# A helical minibinder against a bacterial DUF3224 protein

An arginine, with its long stem and charged tip, marks one side of a binding site on the β-strands of a bacterial DUF3224 domain-containing protein. Beside it lie methionines and a tyrosine, which a 64-residue, two-helix minibinder is designed to cover. All structures and binding outcomes here come from computation, not experiment.

Target sequence: MFANGTFKVDLTPQQDAACPAGRMLINKIYLGDIQGQGSGQMISKRLDNGVAVYYAIEEFLGSVKGKNGGFTLVHQGYMSKDSQSLEISILEGSGNGELQAISGTMRIIQDANGHSYELSFKL

Starting binder: QNSKAEKLTIILIFAEIFYAQFKLEYKQYLKENGLEEDEEEIEKVAEKYKEEYKQKLYNLFFKQ

A model of the two together, with the target as the first chain:
Amino acid sequence: MFANGTFKVDLTPQQDAACPAGRMLINKIYLGDIQGQGSGQMISKRLDNGVAVYYAIEEFLGSVKGKNGGFTLVHQGYMSKDSQSLEISILEGSGNGELQAISGTMRIIQDANGHSYELSFKL
Amino acid sequence: QNSKAEKLTIILIFAEIFYAQFKLEYKQYLKENGLEEDEEEIEKVAEKYKEEYKQKLYNLFFKQ
Repeated sequence: MFANGTFKVDLTPQQDAACPAGRMLINKIYLGDIQGQGSGQMISKRLDNGVAVYYAIEEFLGSVKGKNGGFTLVHQGYMSKDSQSLEISILEGSGNGELQAISGTMRIIQDANGHSYELSFKL
Repeated sequence: QNSKAEKLTIILIFAEIFYAQFKLEYKQYLKENGLEEDEEEIEKVAEKYKEEYKQKLYNLFFKQ
């Protein structure tokens, strides 16, 4: 099954003297087939040579195609000159409510009009 | 192998991440050195950093 739409995101960097990598709070608002809010944290690192990485855990609460509940998204982003990847997956077993059995992956596209998503999922 | 749209998406995602981090770090630098923390100027400097970073990544991924 597919759920499509857009989202808005705010990243709030955290000042943490003990943190060797960048840390940020994530707040998202999902519109379209997914409606609700994502709240999470990210850690990230970049190198002068253009290599960069981020990891995030995002907690969703709302609805997917009219089914109410929540789940956890796990993000892993990587880029270098030779390799770029972005993986966003539902943490299997994290679903609750009407989404208790949910599993899947999310693709995102950013362009001049903003952020869009496609969730490929099963219930 | 990612498409051009997917590579551009990844550039933009990392640019937003490090723009936000740069802005916090630049504000901290100004504070630690007793310099004025003008929000409008901080935003202007951070936007310049973001655009330069995006251009660097674009060149790395598309100008071989």

Each mutant is made from, and compared with, the current lead, initially the starting binder. Substitutions always refer to the binder.

## The edges of the site

After A5R+L24G, predicted binding to the target improves. In helix 1, binder Leu24 lies against target Pro13, Gln14 and Gln15, whereas glycine makes a backbone hydrogen bond to Gln15. Binder Arg5, like the alanine it replaces, only grazes the target. Losing the leucine may let the backbone approach Gln15, but neither substitution is tested alone. This mutant becomes the current lead.

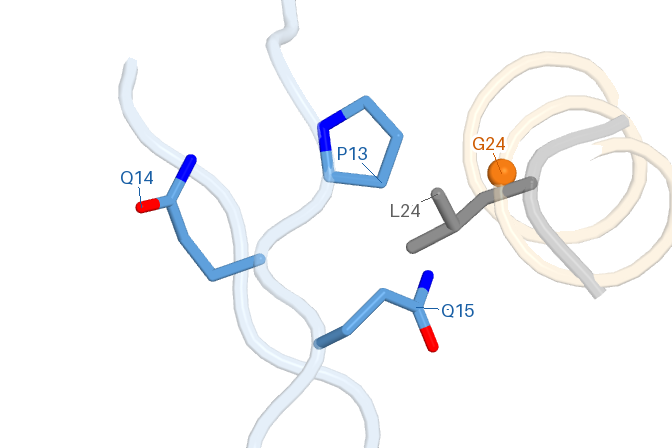
L24G beside target Pro13, Gln14 and Gln15, with the old side chain gray, the new one orange and target residues blue. Here and below, any dashes link polar atoms that lie close in one sampled model; some don't hold up in repeat predictions, and the text doesn't count them.

The Y53S+F61Y mutant is predicted to bind far more weakly than the current lead. In helix 2, binder Tyr53 brushes target Arg46, Ala52 and Met79, while serine holds no lasting contact. Binder Phe61 rests on target Met79, Ser80 and Lys81, but tyrosine merely skims Gln84. Binder Phe18 also loses target Ser44 and Lys45, suggesting that the disturbance spreads to helix 1.

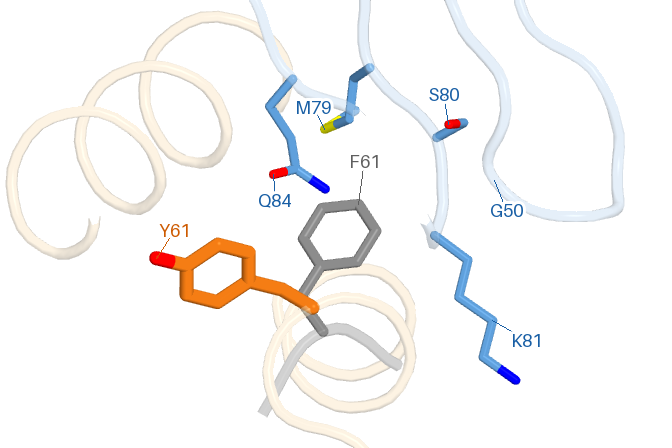
F61Y near target Met79, Ser80, Lys81 and Gln84.

When I13E+Q21R is introduced, the modelled complex is about as tight as before. Glu13 replaces the isoleucine's glancing contacts with packing on target Ile108 and hydrogen bonds to Gln110 and His115. Arg21, reaching further than glutamine, lies on target Gly22 and Met24 and hydrogen-bonds to Ser44. The cost of stripping water from two charged groups may offset these gains, and the lead is unchanged.

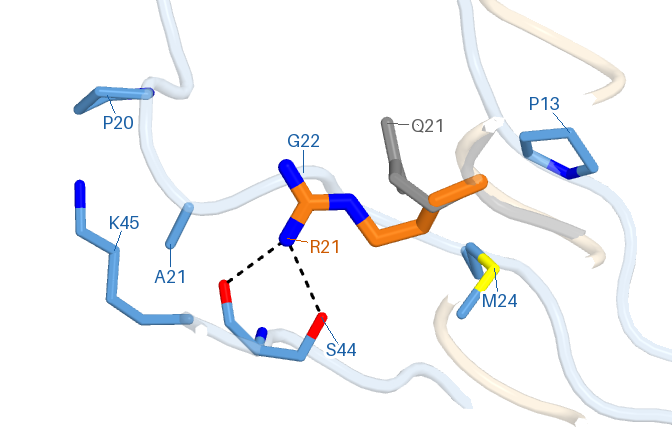
Q21R near target Gly22, Met24 and Ser44.

F61A seems to enhance predicted affinity. The ring's contacts with target Met79, Ser80 and Lys81 give way to a methyl group against Gln84. Elsewhere, binder Gln21 gains packing on target Met24, binder Tyr49 on target Arg46, and binder Leu57 on target Gly50. A small residue at the end of helix 2 plausibly lets both helices settle better. F61A joins A5R+L24G in the current lead.

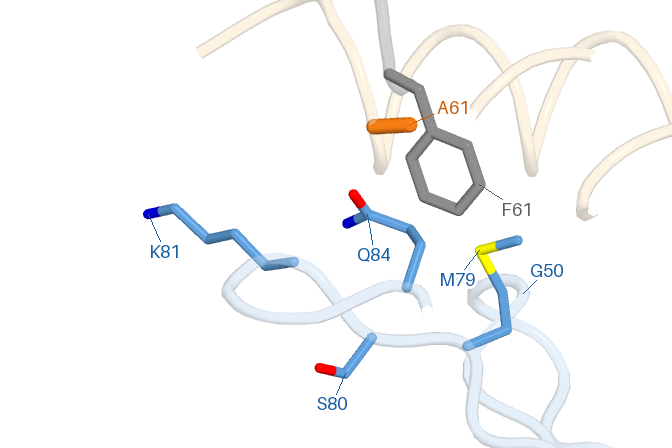
F61A near target Met79, Lys81 and Gln84.

For K56L+L57A, computed affinity shows no real departure from the current lead. Binder Lys56 hydrogen-bonds to the backbone of target Asp48, whereas leucine lies against Asn49 and Gly50. Shortening binder Leu57 gives up target Gly50 but retains Met79. New packing may balance what is lost, and the pair is not kept.

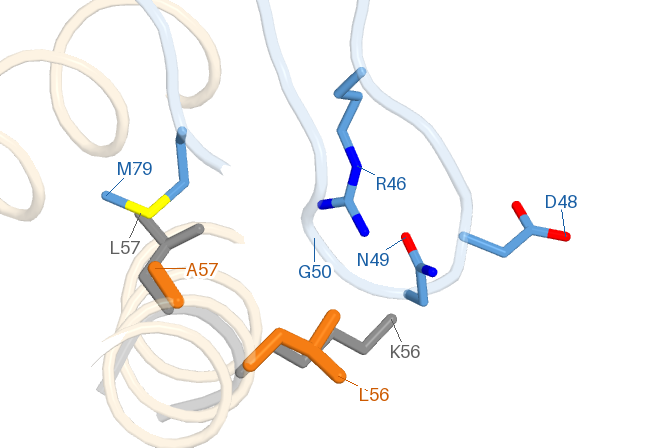
K56L+L57A beside target Asp48, Asn49, Gly50 and Met79.

## The central strands and their surroundings

Predicted binding is reduced after F14L+F18A. Binder Phe14 spans target Ala52, Val53, Tyr54, Gly77, Tyr78 and Met79; leucine reaches only Ala52, Tyr54 and Met79. Binder Phe18 covers target Ser44, Lys45, Arg46 and Ala52; alanine retains only Arg46. Small target residues such as glycine and alanine leave room for broad rings, and the replacements probably underfill that space.

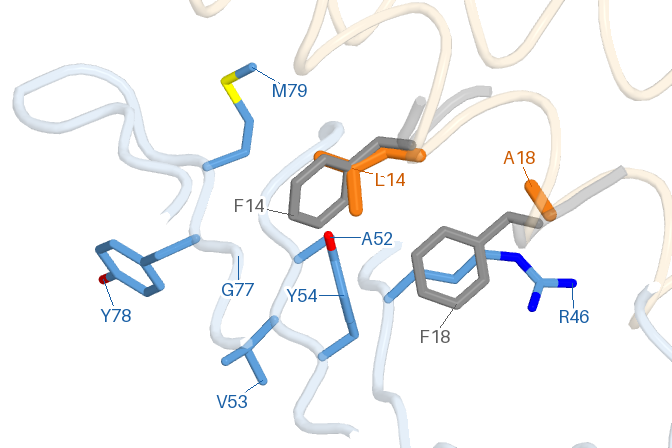
F14L+F18A over target Arg46, Ala52, Tyr54, Gly77 and Met79.

The F18S+G24I mutant is expected to bind more weakly than the current lead. Serine at 18 likewise keeps only target Arg46 from the ring's footprint. Isoleucine at 24 meets target Pro13 but forfeits the backbone hydrogen bond to Gln15. Either the uncovered strand surface or the added bulk could be responsible.

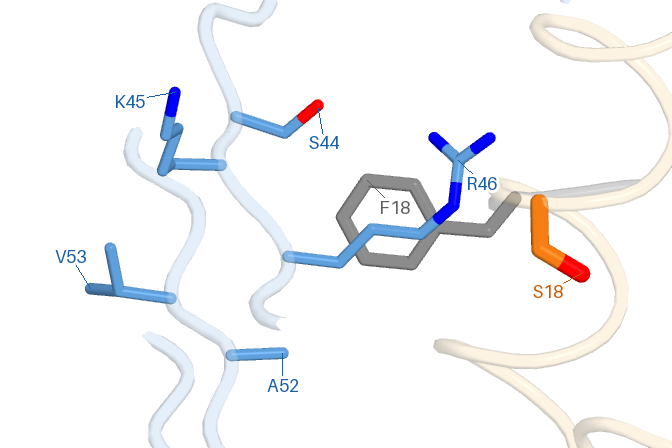
F18S near target Ser44, Lys45, Arg46 and Ala52.

With L12I+K56R, the predicted complex is essentially no different in strength. Binder residue 12 keeps target Gln110 and lets go of Asp111, while arginine at 56 reproduces the lysine's hydrogen bond to the target Asp48 backbone. Both substitutions preserve the side chain's chemical character, which may explain the tolerance. Neither is carried forward.

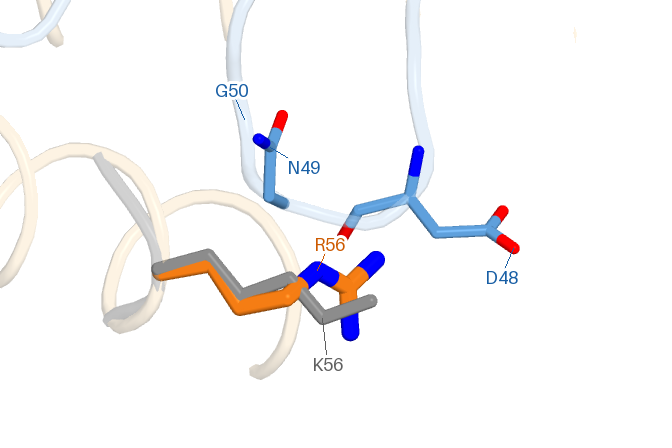
K56R beside target Asp48, Asn49 and Gly50.

Q21H appears to diminish predicted affinity. Histidine retains the glutamine's packing on target Gly22 and Met24, adds Arg23 and hydrogen-bonds to Ser44, so the local contacts do not explain the decline. However, binder Ile10 loses target Met79, binder Ile13 loses target Gln110, and binder Ile17 loses target Met24. A rigid ring may shift helix 1 more than a flexible chain does.

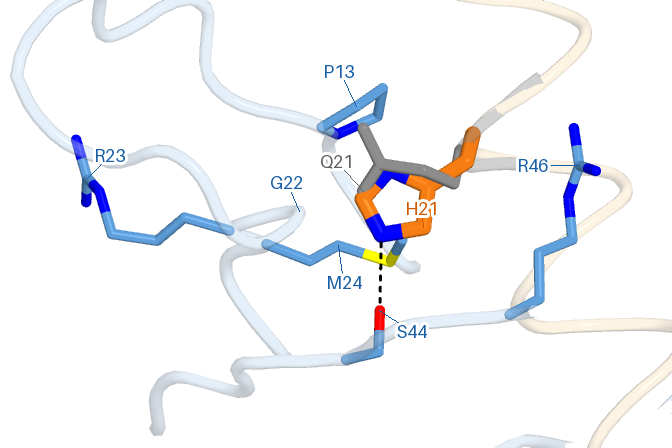
Q21H near target Gly22, Arg23, Met24 and Ser44.

L60M leaves computed affinity level with the current lead. In helix 2, binder Leu60 nestles against target Gly50, Val51, Met79, Ser80 and Lys81, and methionine reaches all but Val51. A flexible nonpolar chain of similar size apparently serves equally well. The lead keeps its leucine.

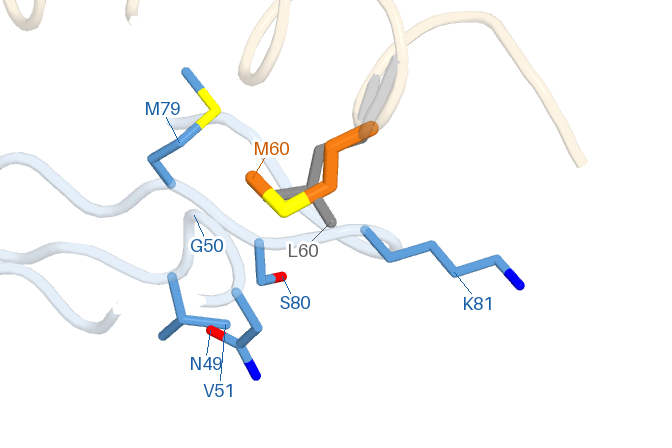
L60M among target Gly50, Val51, Met79, Ser80 and Lys81.

Predicted binding after I13V is about unchanged. Binder Ile13 touches target Ile108 and Gln110, whereas the shorter valine touches Leu86. One nonpolar contact seems able to stand in for another here, and the substitution is not adopted.

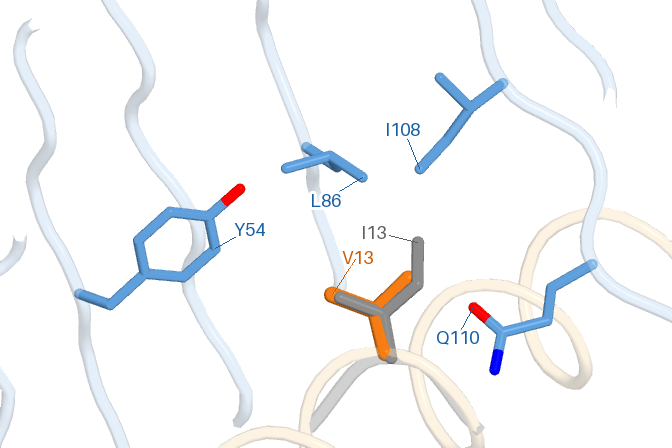
I13V near target Leu86, Ile108 and Gln110.

The F14Y+Y49A mutant binds far more weakly than the current lead in the prediction. Binder Tyr14 keeps much of the phenylalanine's packing and hydrogen-bonds to the backbone of target Tyr54, Gly77 and Tyr78. Ala49 loses both the packing and the hydrogen bond that binder Tyr49 makes with target Arg46. Burying a hydroxyl against the strands may be costly despite its bonds, as may uncovering the arginine; the pair cannot separate these effects.

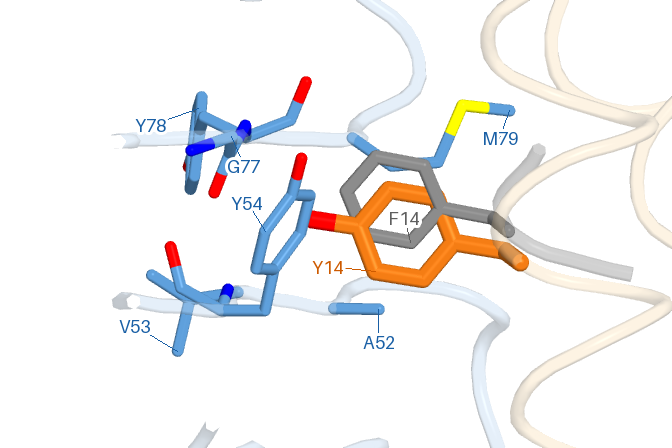
F14Y against target Ala52, Tyr54, Gly77, Tyr78 and Met79.

## The binder's loops and the surface around target Met79

When E37A is introduced, the modelled complex is neither tighter nor weaker to any clear degree. Binder residue 37 sits in the loop between the helices and makes no persistent target contact as glutamate or alanine. Its charge therefore probably matters little to the interface, and the lead stands.

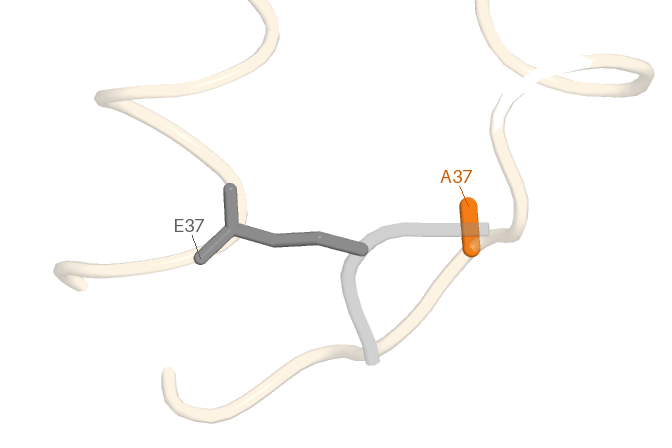
E37A, with no target residue close enough to be drawn.

N2L seems to leave predicted affinity intact. Near the binder's amino terminus, Asn2 hydrogen-bonds to the backbone of target Gln84, and leucine packs against that residue instead. Binder Arg5 also gains a salt bridge to target Asp111. These peripheral exchanges appear to even out, and Asn2 stays.

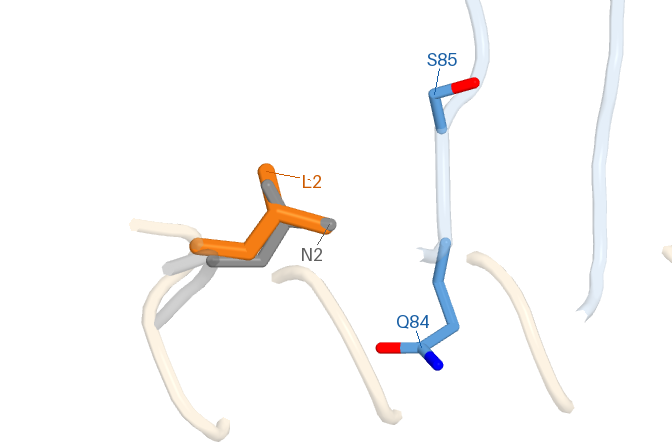
N2L beside target Gln84 and Ser85.

For F18D+L60N, computed affinity falls far below that of the current lead. Binder Asp18 forms a salt bridge with target Arg46 but abandons the ring's contacts with Ser44, Lys45 and Ala52. Binder Asn60 keeps only target Lys81 from the leucine's broad patch. The charge pair apparently cannot repay the loss of nonpolar cover on both helices.

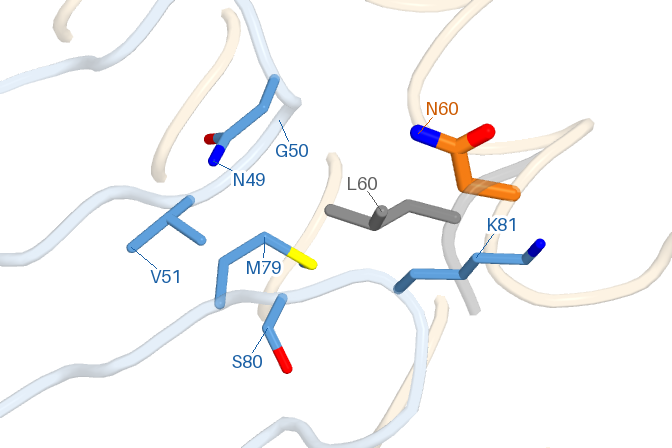
L60N near target Gly50, Val51, Met79 and Lys81.

After I10M, predicted binding remains much the same. Both side chains rest on target Gln84 and Ser85, but methionine exchanges the isoleucine's contact with target Met79 for one with Leu86. Trading one hydrophobic neighbour for another plausibly changes little, and the lead retains Ile10.

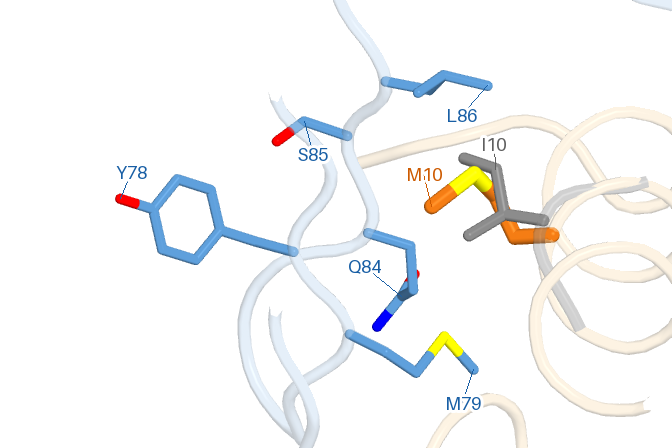
I10M among target Met79, Gln84, Ser85 and Leu86.

The Q21K+L57W mutant is expected to bind far more weakly than the current lead. Binder Lys21 replaces packing on target Gly22 and Met24 with hydrogen bonds to the backbone of target Ala21 and Ser44. Binder Trp57 keeps the leucine's contacts with target Gly50 and Met79 and extends to Ser80 and Lys81. Meanwhile, target Arg46 loses its salt bridge with binder Glu25 and its packing with binder Tyr49. The bulky indole may displace the helices, though the lysine could also be responsible.

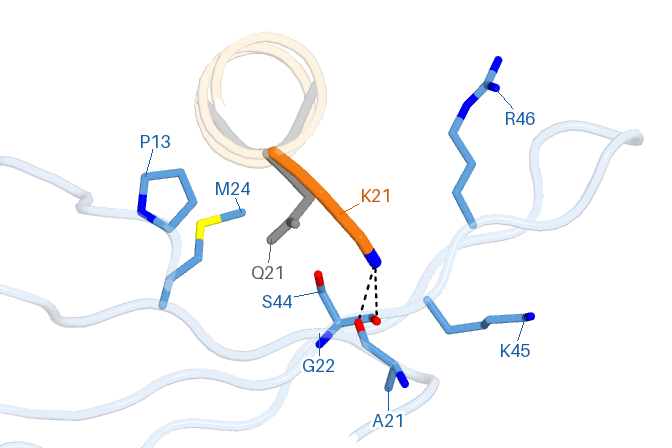
Q21K near target Ala21, Gly22, Met24 and Ser44.

## What the target asks of a binder

The best design overall is A5R+L24G+F61A, with a confidently modelled interface and stronger predicted binding than the starting binder.

Final binder: QNSKREKLTIILIFAEIFYAQFKGEYKQYLKENGLEEDEEEIEKVAEKYKEEYKQKLYNLAFKQ

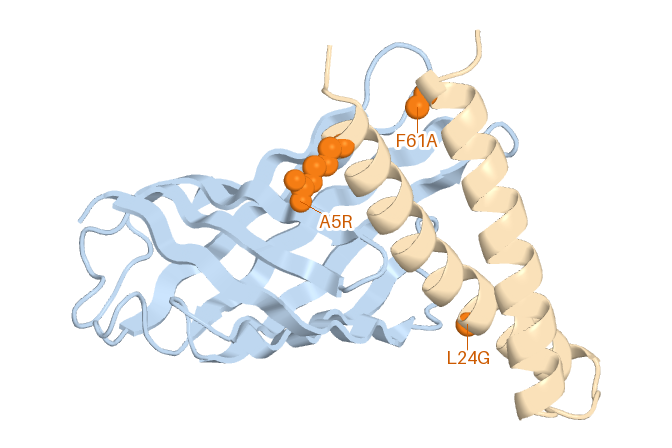
The final complex, with the target pale blue, the binder pale orange and side chains that differ from the start as orange spheres.

The predictions favor a nonpolar core: binder Phe14 over the strands bearing target Ala52 and Gly77, binder Phe18 across target Ser44 to Arg46, and leucine or methionine at binder position 60 beside target Met79. They also favor keeping binder Tyr49 and Tyr53 against target Arg46. The evidence for these four aromatic residues comes from paired substitutions, so their individual contributions remain uncertain.

Small residues are favored at the margins: alanine at binder position 61 and, less certainly, glycine at 24. Binder positions 10 and 13 accept other aliphatic side chains, while 2, 12, 37 and 56 tolerate the changes tried.

The predictions argue against histidine in place of binder Gln21 and, with less certainty, against lysine there or tryptophan at 57. Above all, they disfavor trading broad nonpolar packing in the core for small or polar side chains, even when a new salt bridge forms.